# A nanobody against Ramlibacter heme oxygenase

A histidine stood out on one helix of the binding site, among nonpolar side chains, exposed glycines and scattered charges. It belonged to the target, the biliverdin-producing heme oxygenase of Ramlibacter, and the binder was a nanobody (VHH). All structures here were computer predictions, and every outcome was calculated from the modelled interface, not measured.

Target sequence: MTGAGPPSIDTLAALRAATAAQHRAIEAQLHLEQLDSRARLAATLQGFDAFLADWEPRVAAALPREDRDWFEAHRRGPWAAQDLQALGAPRLAPRAAPQIGLPCAASAFGSLYVLEGSALGGQVIGRHLRDTLGVTDTDGGRYFTGRGLHTGRLWKEFRERLQARVSTPADIERACHAARSTFEALGEALRETAR

Starting nanobody: QVQLVESGGGLVQAGGSLRLSCAASGFTLKVWRMEWYRQAPGKEREGVAGISVNGHGTRYADSVKGRFTISRDNAKNTVYLQMNSLKPEDTAVYYCNVITAGFVDSVYTYWGQGTQVTVSA

Predicted complex (target, then binder):
């Protein structure tokens, strides 16, 4: 009988490591720092909106009830749709992403990490868009402006839920797989609207 | 390792000019903004000027508009603050600030150690 259990695994650190390549790929494709028009912003938002319209109901259904209630209170899909209306751009049909498998809570949390974590980067992107294009949260900048002053608190709450729900090596592996699939599907959606 | 090295401060007479620079290196994430802040003795640190990574999103505090110009040199990863028509009220320690972010879960703000600007009457 071994005298000590395995060391605690930092689930967030594992997710970061497992998705580093996918993260670099989506960064290389988006070039949001080079946006120079409201039309290009609208095209990017169409990709997010189409992705989220399929993804948000699916990830919510896969979460345990308490975590689903937390997600539903803070989901950002409606803000992308709101921005498109403000910019005068049509919504695209929801974009199915069947490669994102969500068979369990660990997979749901891995997938959720991608979009919850993007709320942090979105704050910086939102400020950049405001400073370069003059968009605000009422005329196209709501999605990226996001959660405003609540951003840090909500990220901390997500991290706590993630660690509580996804802590075994097997569950961490499931979460990492779903996170990679989510990055790849989101990248596909964004690439299609950049045409 | 991230490094921010400010330079160009000093003592100058009212009406004079100074050019501050901040050389930034060692980042592993994309730099999105570079900013100048200042802090006078006994006061809170305040924003002075900022510039976005693409050079288009410049902002200035009302108290410095028309007198200060922020610019950057992408090849040297350096931001500059040209300060003209200096007033005694501009006396402060000036700090360089860099904001980096990845698309997911990584936002970091870095501060330099500051450079003193003193404007005599």
């Amino acid at each position: 009988m071994t005298g000590a259990g395995p060391p605690s695994i930092d689930t967030l650190a594992a997710l970061r490591a497992a998705t580093a390549a996918q993260h670099r790929a989506i960064e290389a494709q988006l070039h949001l720092e080079q946006l120079d028009s409201r039309a290009r912003l609208a095209a990017t938002l169409q990709g997010f909106d189409a992705f989220l319209a399929d993804w948000e109901p699916r990830v919510a259904a896969a979460l345990p009830r308490e975590d689903r209630d937390w997600f539903e209170a803070h989901r950002r899909g409606p803000w992308a749709a709101q921005d498109l209306q403000a910019l005068g751009a049509p919504r695209l049909a929801p974009r199915a992403a069947p490669q994102i498998g969500l068979p369990c809570a660990a997979s749901a949390f891995g997938s959720l990490y991608v979009l919850e974590g993007s709320a942090l980067g979105g704050q910086v992107i939102g400020r950049h868009l405001r400073d370069t294009l003059g968009v605000t949260d009422t005329d196209g900048g709501r999605y990226f402006t996001g959660r405003g002053l609540h951003t840090g608190r909500l990220w901390k709450e997500f991290r706590e839920r993630l660690q509580a729900r996804v802590s075994t090596p097997a569950d961490i592996e499931r979460a990492c797989h779903a996170a990679r699939s989510t990055f790849e599907a989101l990248g596909e959606a964004l690439r299609e609207t950049a045409r | 390792q991230v490094q921010l090295v400010e330079s160009g401060g000093g003592l100058v007479q009212a009406g004079g000019s100074l050019r501050l620079s901040c050389a930034a290196s060692g980042f592993t994430l994309k730099v999105w903004r570079m900013e100048w802040y200042r802090q006078a003795p006994g006061k809170e640190r305040e924003g002075v000027a900022g510039i976005s990574v693409n050079g288009h999103g410049t902002r200035y505090a009302d108290s410095v508009k028309g007198r200060f110009t922020i610019s950057r040199d992408n090849a040297k990863n350096t931001v500059y603050l040209q300060m003209n028509s200096l007033k005694p009220e501009d006396t402060a320690v000036y700090y360089c600030n860099v904001i980096t972010a990845g698309f997911v879960d990584s936002v970091y703000t870095y501060w330099g150690q500051g450079t003193q600007v003193t404007v005599s009457a």

Residues are numbered sequentially along each chain, not by an antibody scheme. Mutations always refer to the nanobody, and each variant was built on and compared with the baseline, the best design up to that point.

## p.Ala101Leu

Ala101, in CDR3, rested against the target's Val124. Replacing it with leucine was expected to enhance affinity, and the variant became the baseline. Leu101 kept Val124 and also reached the target's Gly121 and Ile125. Glycine leaves an open spot on a helix surface, and the longer side chain probably covered this nonpolar patch more fully.

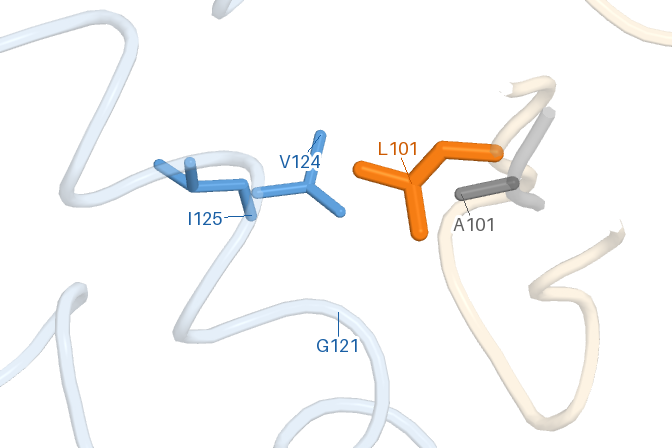
The p.Ala101Leu mutation beside target Gly121, Val124 and Ile125, with the old side chain gray, the new one orange and target residues blue. The close-ups each come from a single predicted structure, whose polar contacts are dashed; the description keeps to bonds found in a majority of the models.

## p.Phe103His

The ring of Phe103, in CDR3, lay among the target's Ile26, Leu30, Phe48, Ser118 and Leu186, while its backbone hydrogen-bonded to His23 and Glu27. Histidine here was expected to reduce affinity sharply, so phenylalanine stayed. The variant could not be placed reliably on the target. A smaller, polar ring was presumably a poor match for this largely hydrophobic pocket.

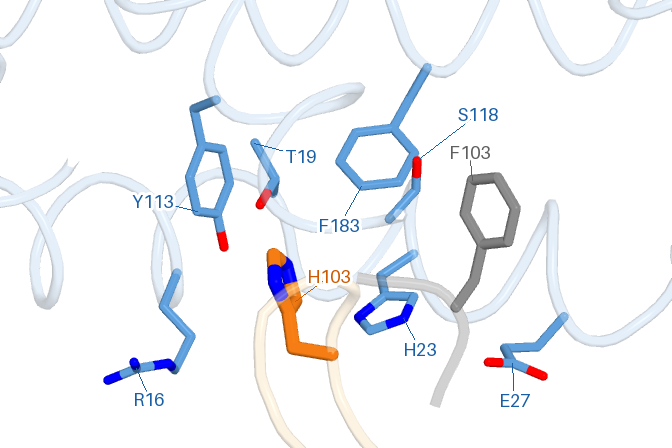
The p.Phe103His variant laid onto the earlier design's pose, near target His23, Glu27, Ser118 and Phe183.

## p.Asp105Glu

Asp105, in CDR3, formed a salt bridge with the target's Arg16, hydrogen-bonded to Tyr113, touched Trp155 and paired backbone to backbone with Gly117. Lengthening it to glutamate left the expected affinity about the same, and the baseline stood. Glu105 preserved the salt bridge and hydrogen bonds, suggesting that either acid could reach these partners.

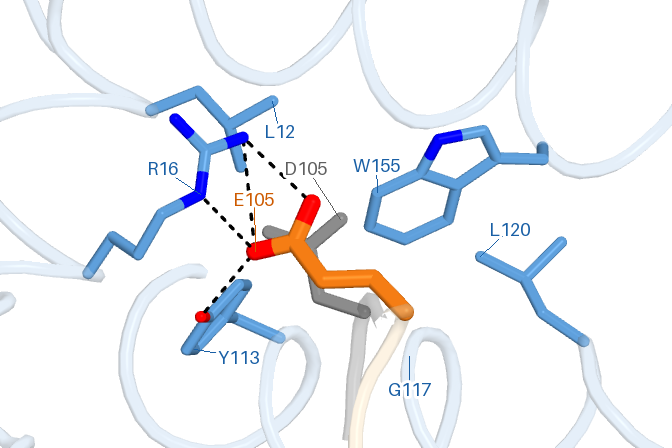
The p.Asp105Glu mutation with target Arg16, Tyr113, Gly117 and Trp155.

## p.Ile99Thr

Ile99, in CDR3, leaned on the target's Val124. No appreciable change in affinity was expected from threonine, which was not adopted. Thr99 still touched Val124, so a smaller branched side chain apparently sufficed.

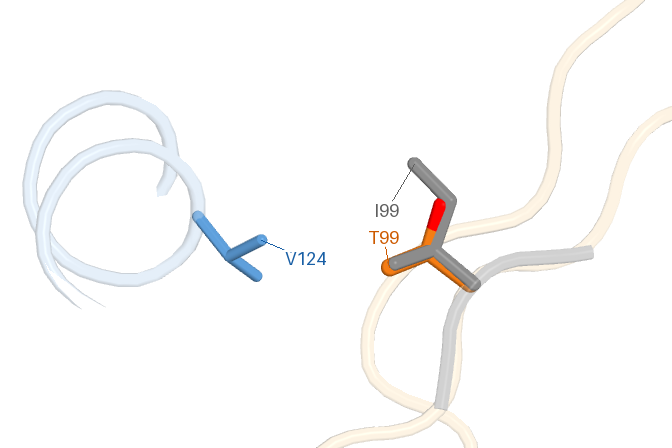
The p.Ile99Thr mutation next to target Val124.

## p.Ser52Thr

Ser52, in CDR2, only grazed the target's His128 and Thr132. With threonine, the prediction was for enhanced affinity, and this became the baseline. Thr52 settled against His128, and the binder's Asn54 gained a hydrogen bond to the backbone of target Leu35. The added methyl group may have filled a small gap and steadied the loop.

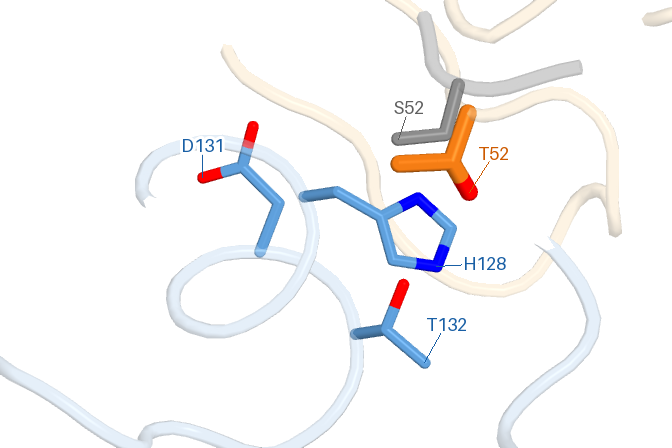
The p.Ser52Thr mutation with target His128, Asp131 and Thr132.

## p.Gly102Arg + p.Phe103Trp + p.Asp105Glu

In CDR3, Gly102 brushed the target's His23 and Glu27, Phe103 filled the hydrophobic pocket, and Asp105 paired with Arg16. Together the mutations were expected to reduce affinity, and they were discarded.

Arg102 hydrogen-bonded to His23 but brought positive charge close to the target's Arg16. Trp103 occupied the pocket without the backbone bond to His23, while Glu105 kept the salt bridge. Repulsion or the bulkier ring could have been responsible, but this variant did not separate them.

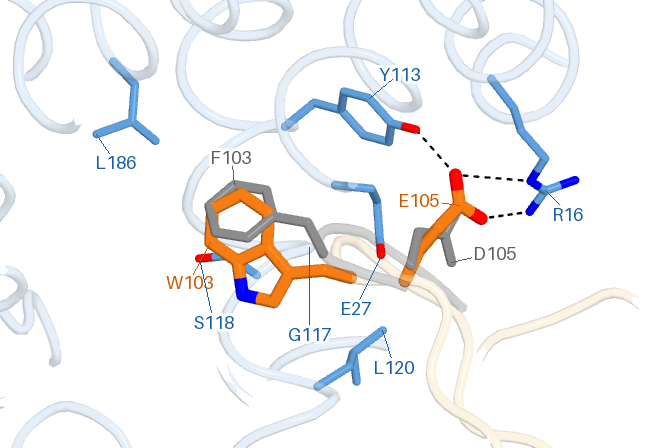
The p.Phe103Trp and p.Asp105Glu mutations with target Arg16, Glu27, Tyr113, Ser118 and Leu186.

## p.Asp105Glu

In the baseline now carrying Thr52, Asp105 still met the target's Arg16, Tyr113, Gly117 and Trp155. Glutamate alone was again expected to leave affinity essentially unchanged, and aspartate remained. Glu105 held the salt bridge and made a hydrogen bond to Tyr113, while the binder's Val104 lost touch with target Ser118. These small shifts may have offset each other.

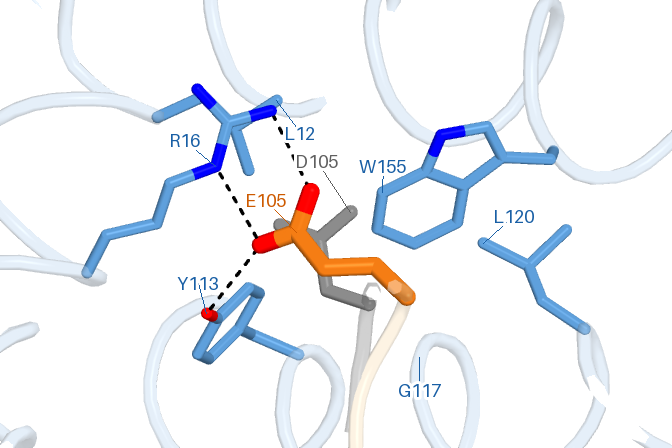
The p.Asp105Glu mutation among target Leu12, Arg16, Tyr113, Leu120 and Trp155.

## p.Leu101Gln

Leu101 covered the target's Gly121, Val124 and Ile125. A large reduction in affinity was expected with glutamine, so leucine was retained. The modelling gave no trustworthy binding arrangement. Glutamine is close to leucine in size, but its amide would probably have shed water without finding good hydrogen-bond partners on this patch.

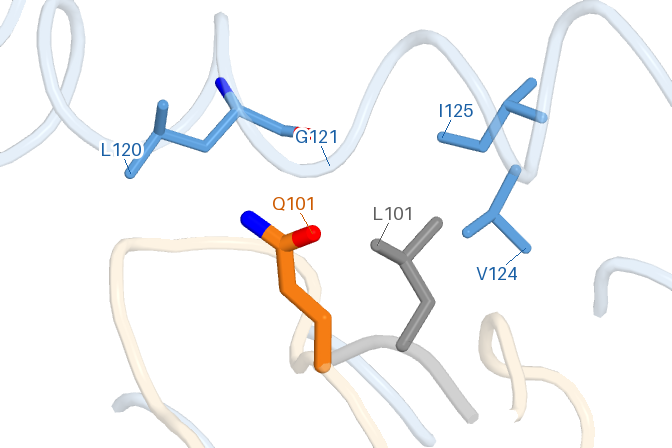
The p.Leu101Gln mutation with target Leu120, Gly121, Val124 and Ile125.

## p.Leu29Ser + p.Gly102Glu + p.Asp105Glu

Leu29, in CDR1, had no lasting contact with the target, Gly102 skimmed the target's His23 and Glu27, and Asp105 engaged Arg16. This combination was expected to enhance affinity, and all three mutations entered the baseline.

Ser29 made no stable contact either, and Glu102 remained peripheral. Glu105 kept the salt bridge, hydrogen-bonded to Tyr113 and reached Leu120, while the binder's Lys30 gained contact with target Glu27. Since p.Asp105Glu alone had been neutral, the gain probably required at least one of the other mutations, though the contacts did not show why.

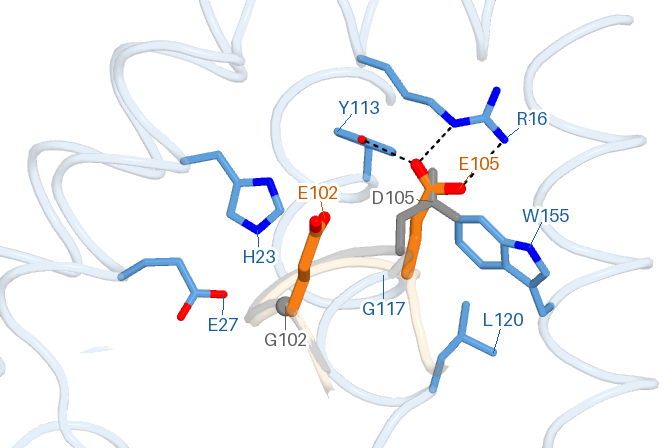
The p.Asp105Glu and p.Gly102Glu mutations with target Arg16, His23, Glu27, Tyr113 and Leu120.

## p.Leu101Pro + p.Phe103Tyr + p.Glu105Thr

Leu101 lay on the target's Val124 patch, Phe103 sat in the pocket, and Glu105 bridged to Arg16. Changing all three was expected to reduce affinity greatly, and the baseline was kept. No dependable model of the complex emerged. Proline restricts the backbone, tyrosine would bring a hydroxyl into nonpolar surroundings, and threonine cannot form a salt bridge, so any of them might have contributed.

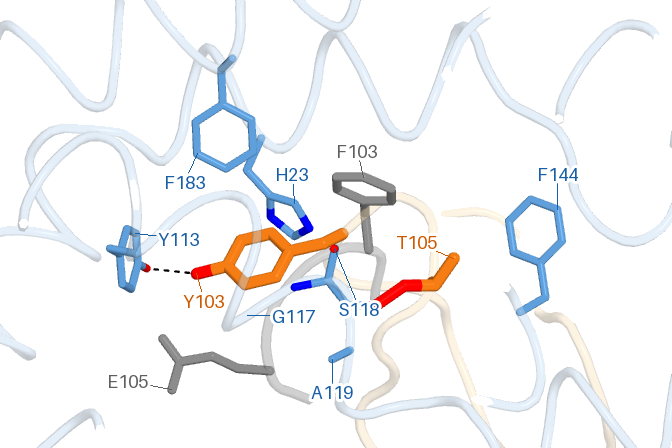
The p.Phe103Tyr and p.Glu105Thr mutations near target His23, Tyr113, Ser118 and Phe183.

## p.Ser29Glu + p.Thr52Ser + p.Glu105Asp

Ser29 had no regular partner, Thr52 pressed against the target's His128, and Glu105 contacted Arg16, Tyr113, Gly117, Leu120 and Trp155. Reduced affinity was expected of this variant, which was set aside.

Glu29 found no partner, Ser52 made only glancing contacts, and Asp105 kept the salt bridge but no longer reached Leu120. The binder's Leu101 also slipped off target Val124. Undoing the earlier gain at position 52 was a plausible cause, although it was not isolated here.

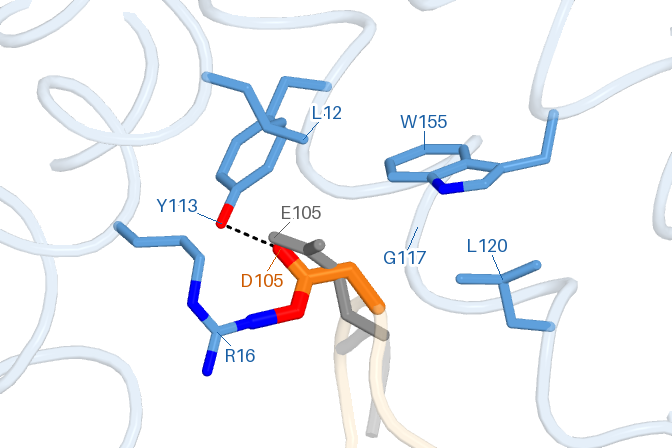
The p.Glu105Asp mutation with target Arg16, Tyr113, Leu120 and Trp155.

## p.Thr52Ser + p.Val53Leu + p.Leu101Phe

In CDR2, Thr52 touched the target's His128 and Val53 touched Glu33, while Leu101 spanned Gly121, Val124 and Ile125. The expected result was a steep reduction in affinity, and none of the mutations was kept.

Ser52 largely lost His128, whereas Leu53 still met Glu33. Phe101 exchanged Val124 for Leu32, and the binder's Lys30 lost its salt bridge to target Glu27 and its hydrogen bond to the backbone of Leu30. The larger ring may have displaced neighboring CDR1, but the loss could not be assigned to one mutation.

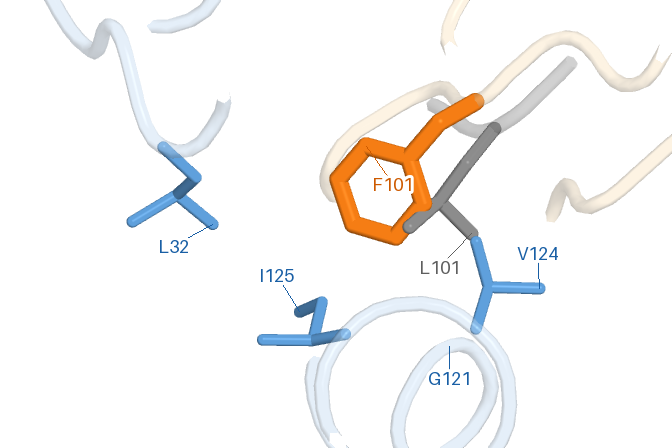
The p.Leu101Phe mutation with target Leu32, Gly121, Val124 and Ile125.

## p.Phe103Gln

Phe103 was enclosed by the target's Ile26, Glu27, Leu30, Phe48, Ser118, Phe183 and Leu186. Glutamine was expected to reduce affinity severely and was rejected. Gln103 abandoned the pocket, lying against the target's His23 and hydrogen-bonding to Arg16. The backbone bonds from binder positions 103 and 104 to His23 disappeared, as did the salt bridge from Lys30 to target Glu27. The new polar contact apparently could not repay the loss of a buried ring.

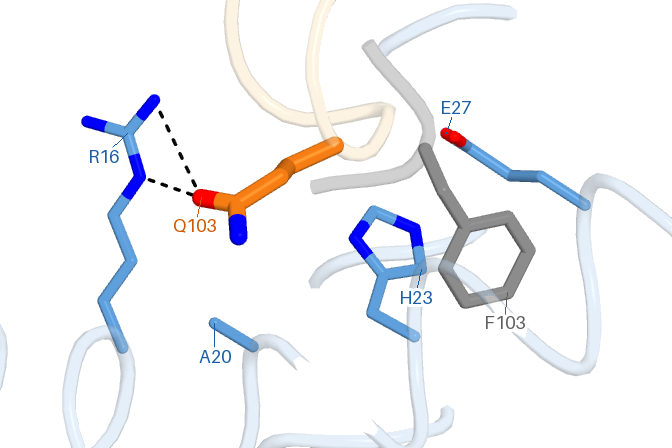
The p.Phe103Gln mutation, with the old binder laid onto the new pose, near target Arg16, Ala20, His23 and Glu27.

## p.Phe103Trp

Phe103 combined its pocket contacts with backbone bonds to the target's His23 and Glu27. Tryptophan, now introduced alone, was expected to reduce affinity, leaving the baseline in place. Trp103 retained all those partners, although the binder's Glu105 lost contact with target Leu120. The contacts did little to explain the result; the larger ring may have fitted less comfortably.

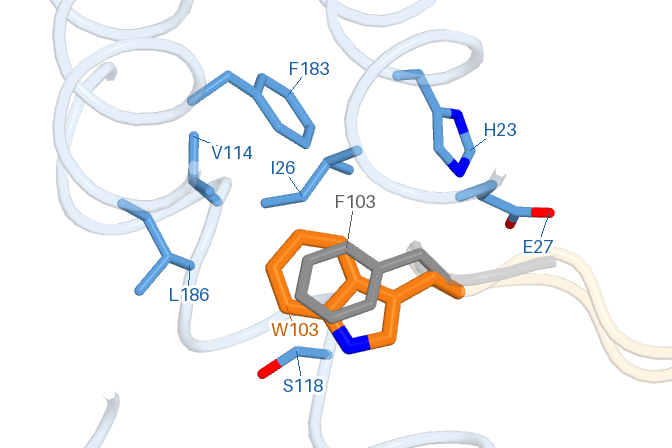
The p.Phe103Trp mutation among target His23, Ile26, Ser118, Phe183 and Leu186.

## p.Lys30His + p.Leu101Glu + p.Glu102His

Lys30, in CDR1, formed salt bridges with the target's Glu27 and Glu33 and hydrogen-bonded to the backbone of Glu27 and Leu30. Leu101 covered the nonpolar patch, and Glu102 lay at the margin of His23 and Glu27. For this variant, a major reduction in affinity was expected, and the baseline held.

Its position on the target was too uncertain to interpret. Histidine, being shorter and mostly uncharged, would poorly replace the lysine, and Glu101 would put charge against a hydrophobic surface. Their separate effects remained unknown.

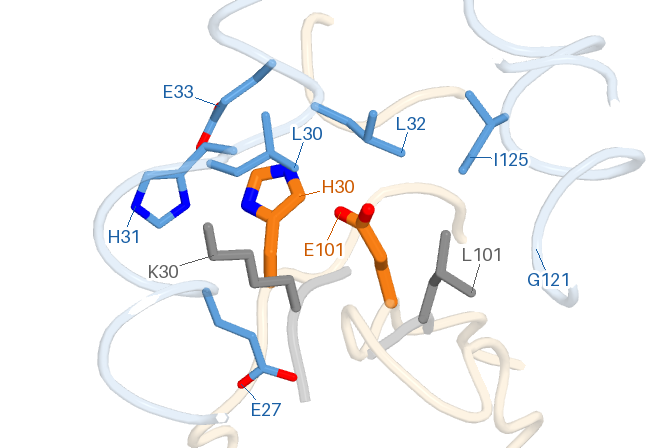
The p.Lys30His and p.Leu101Glu mutations with target Glu27, Leu30, Glu33, Gly121 and Ile125.

## The resulting design

The best design carried p.Leu29Ser + p.Ser52Thr + p.Ala101Leu + p.Gly102Glu + p.Asp105Glu. Its interface was modelled with confidence, and its expected affinity was greatly enhanced over that of the starting nanobody.

Final sequence: QVQLVESGGGLVQAGGSLRLSCAASGFTSKVWRMEWYRQAPGKEREGVAGITVNGHGTRYADSVKGRFTISRDNAKNTVYLQMNSLKPEDTAVYYCNVITLEFVESVYTYWGQGTQVTVSA

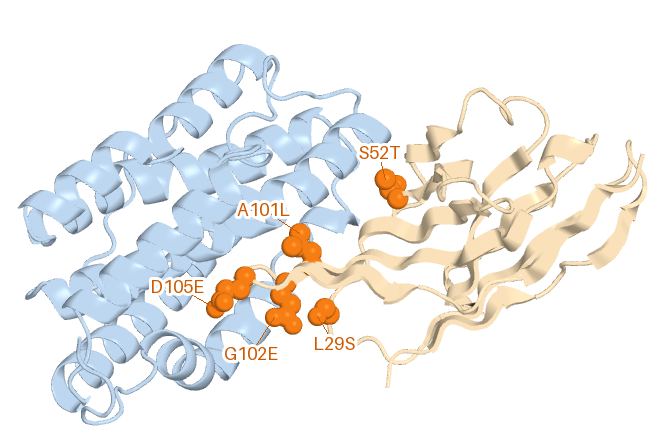
The whole final complex, with the target pale blue, the binder pale orange and side chains that differ from the start as orange spheres.

## What the predictions favored

The predictions favored a hydrophobic CDR3 core with polar anchors around it. Binder position 103 was best served by phenylalanine, its ring in the pocket lined by the target's Ile26, Leu30, Phe48, Phe183 and Leu186 and its backbone bonded to His23 and Glu27. Position 101 favored leucine over the target's Gly121, Val124 and Ile125. Position 105 accepted either acid opposite target Arg16, though a neutral residue was never tested there alone. Threonine suited position 52 against target His128, and position 99 tolerated isoleucine or threonine.

In the final model, the binder's Trp32 and Val104 supplied further nonpolar contact, Lys30 paired with target Glu27 and Glu33, and Arg33 and Arg59 paired with target Asp131. None of these was varied alone.

The clearest changes to avoid were histidine, glutamine or tryptophan at position 103 and glutamine at 101. Combined variants also cautioned, less firmly, against proline, phenylalanine or glutamate at 101, positive charge at 102 near the target's Arg16, and removal of the binder's Lys30.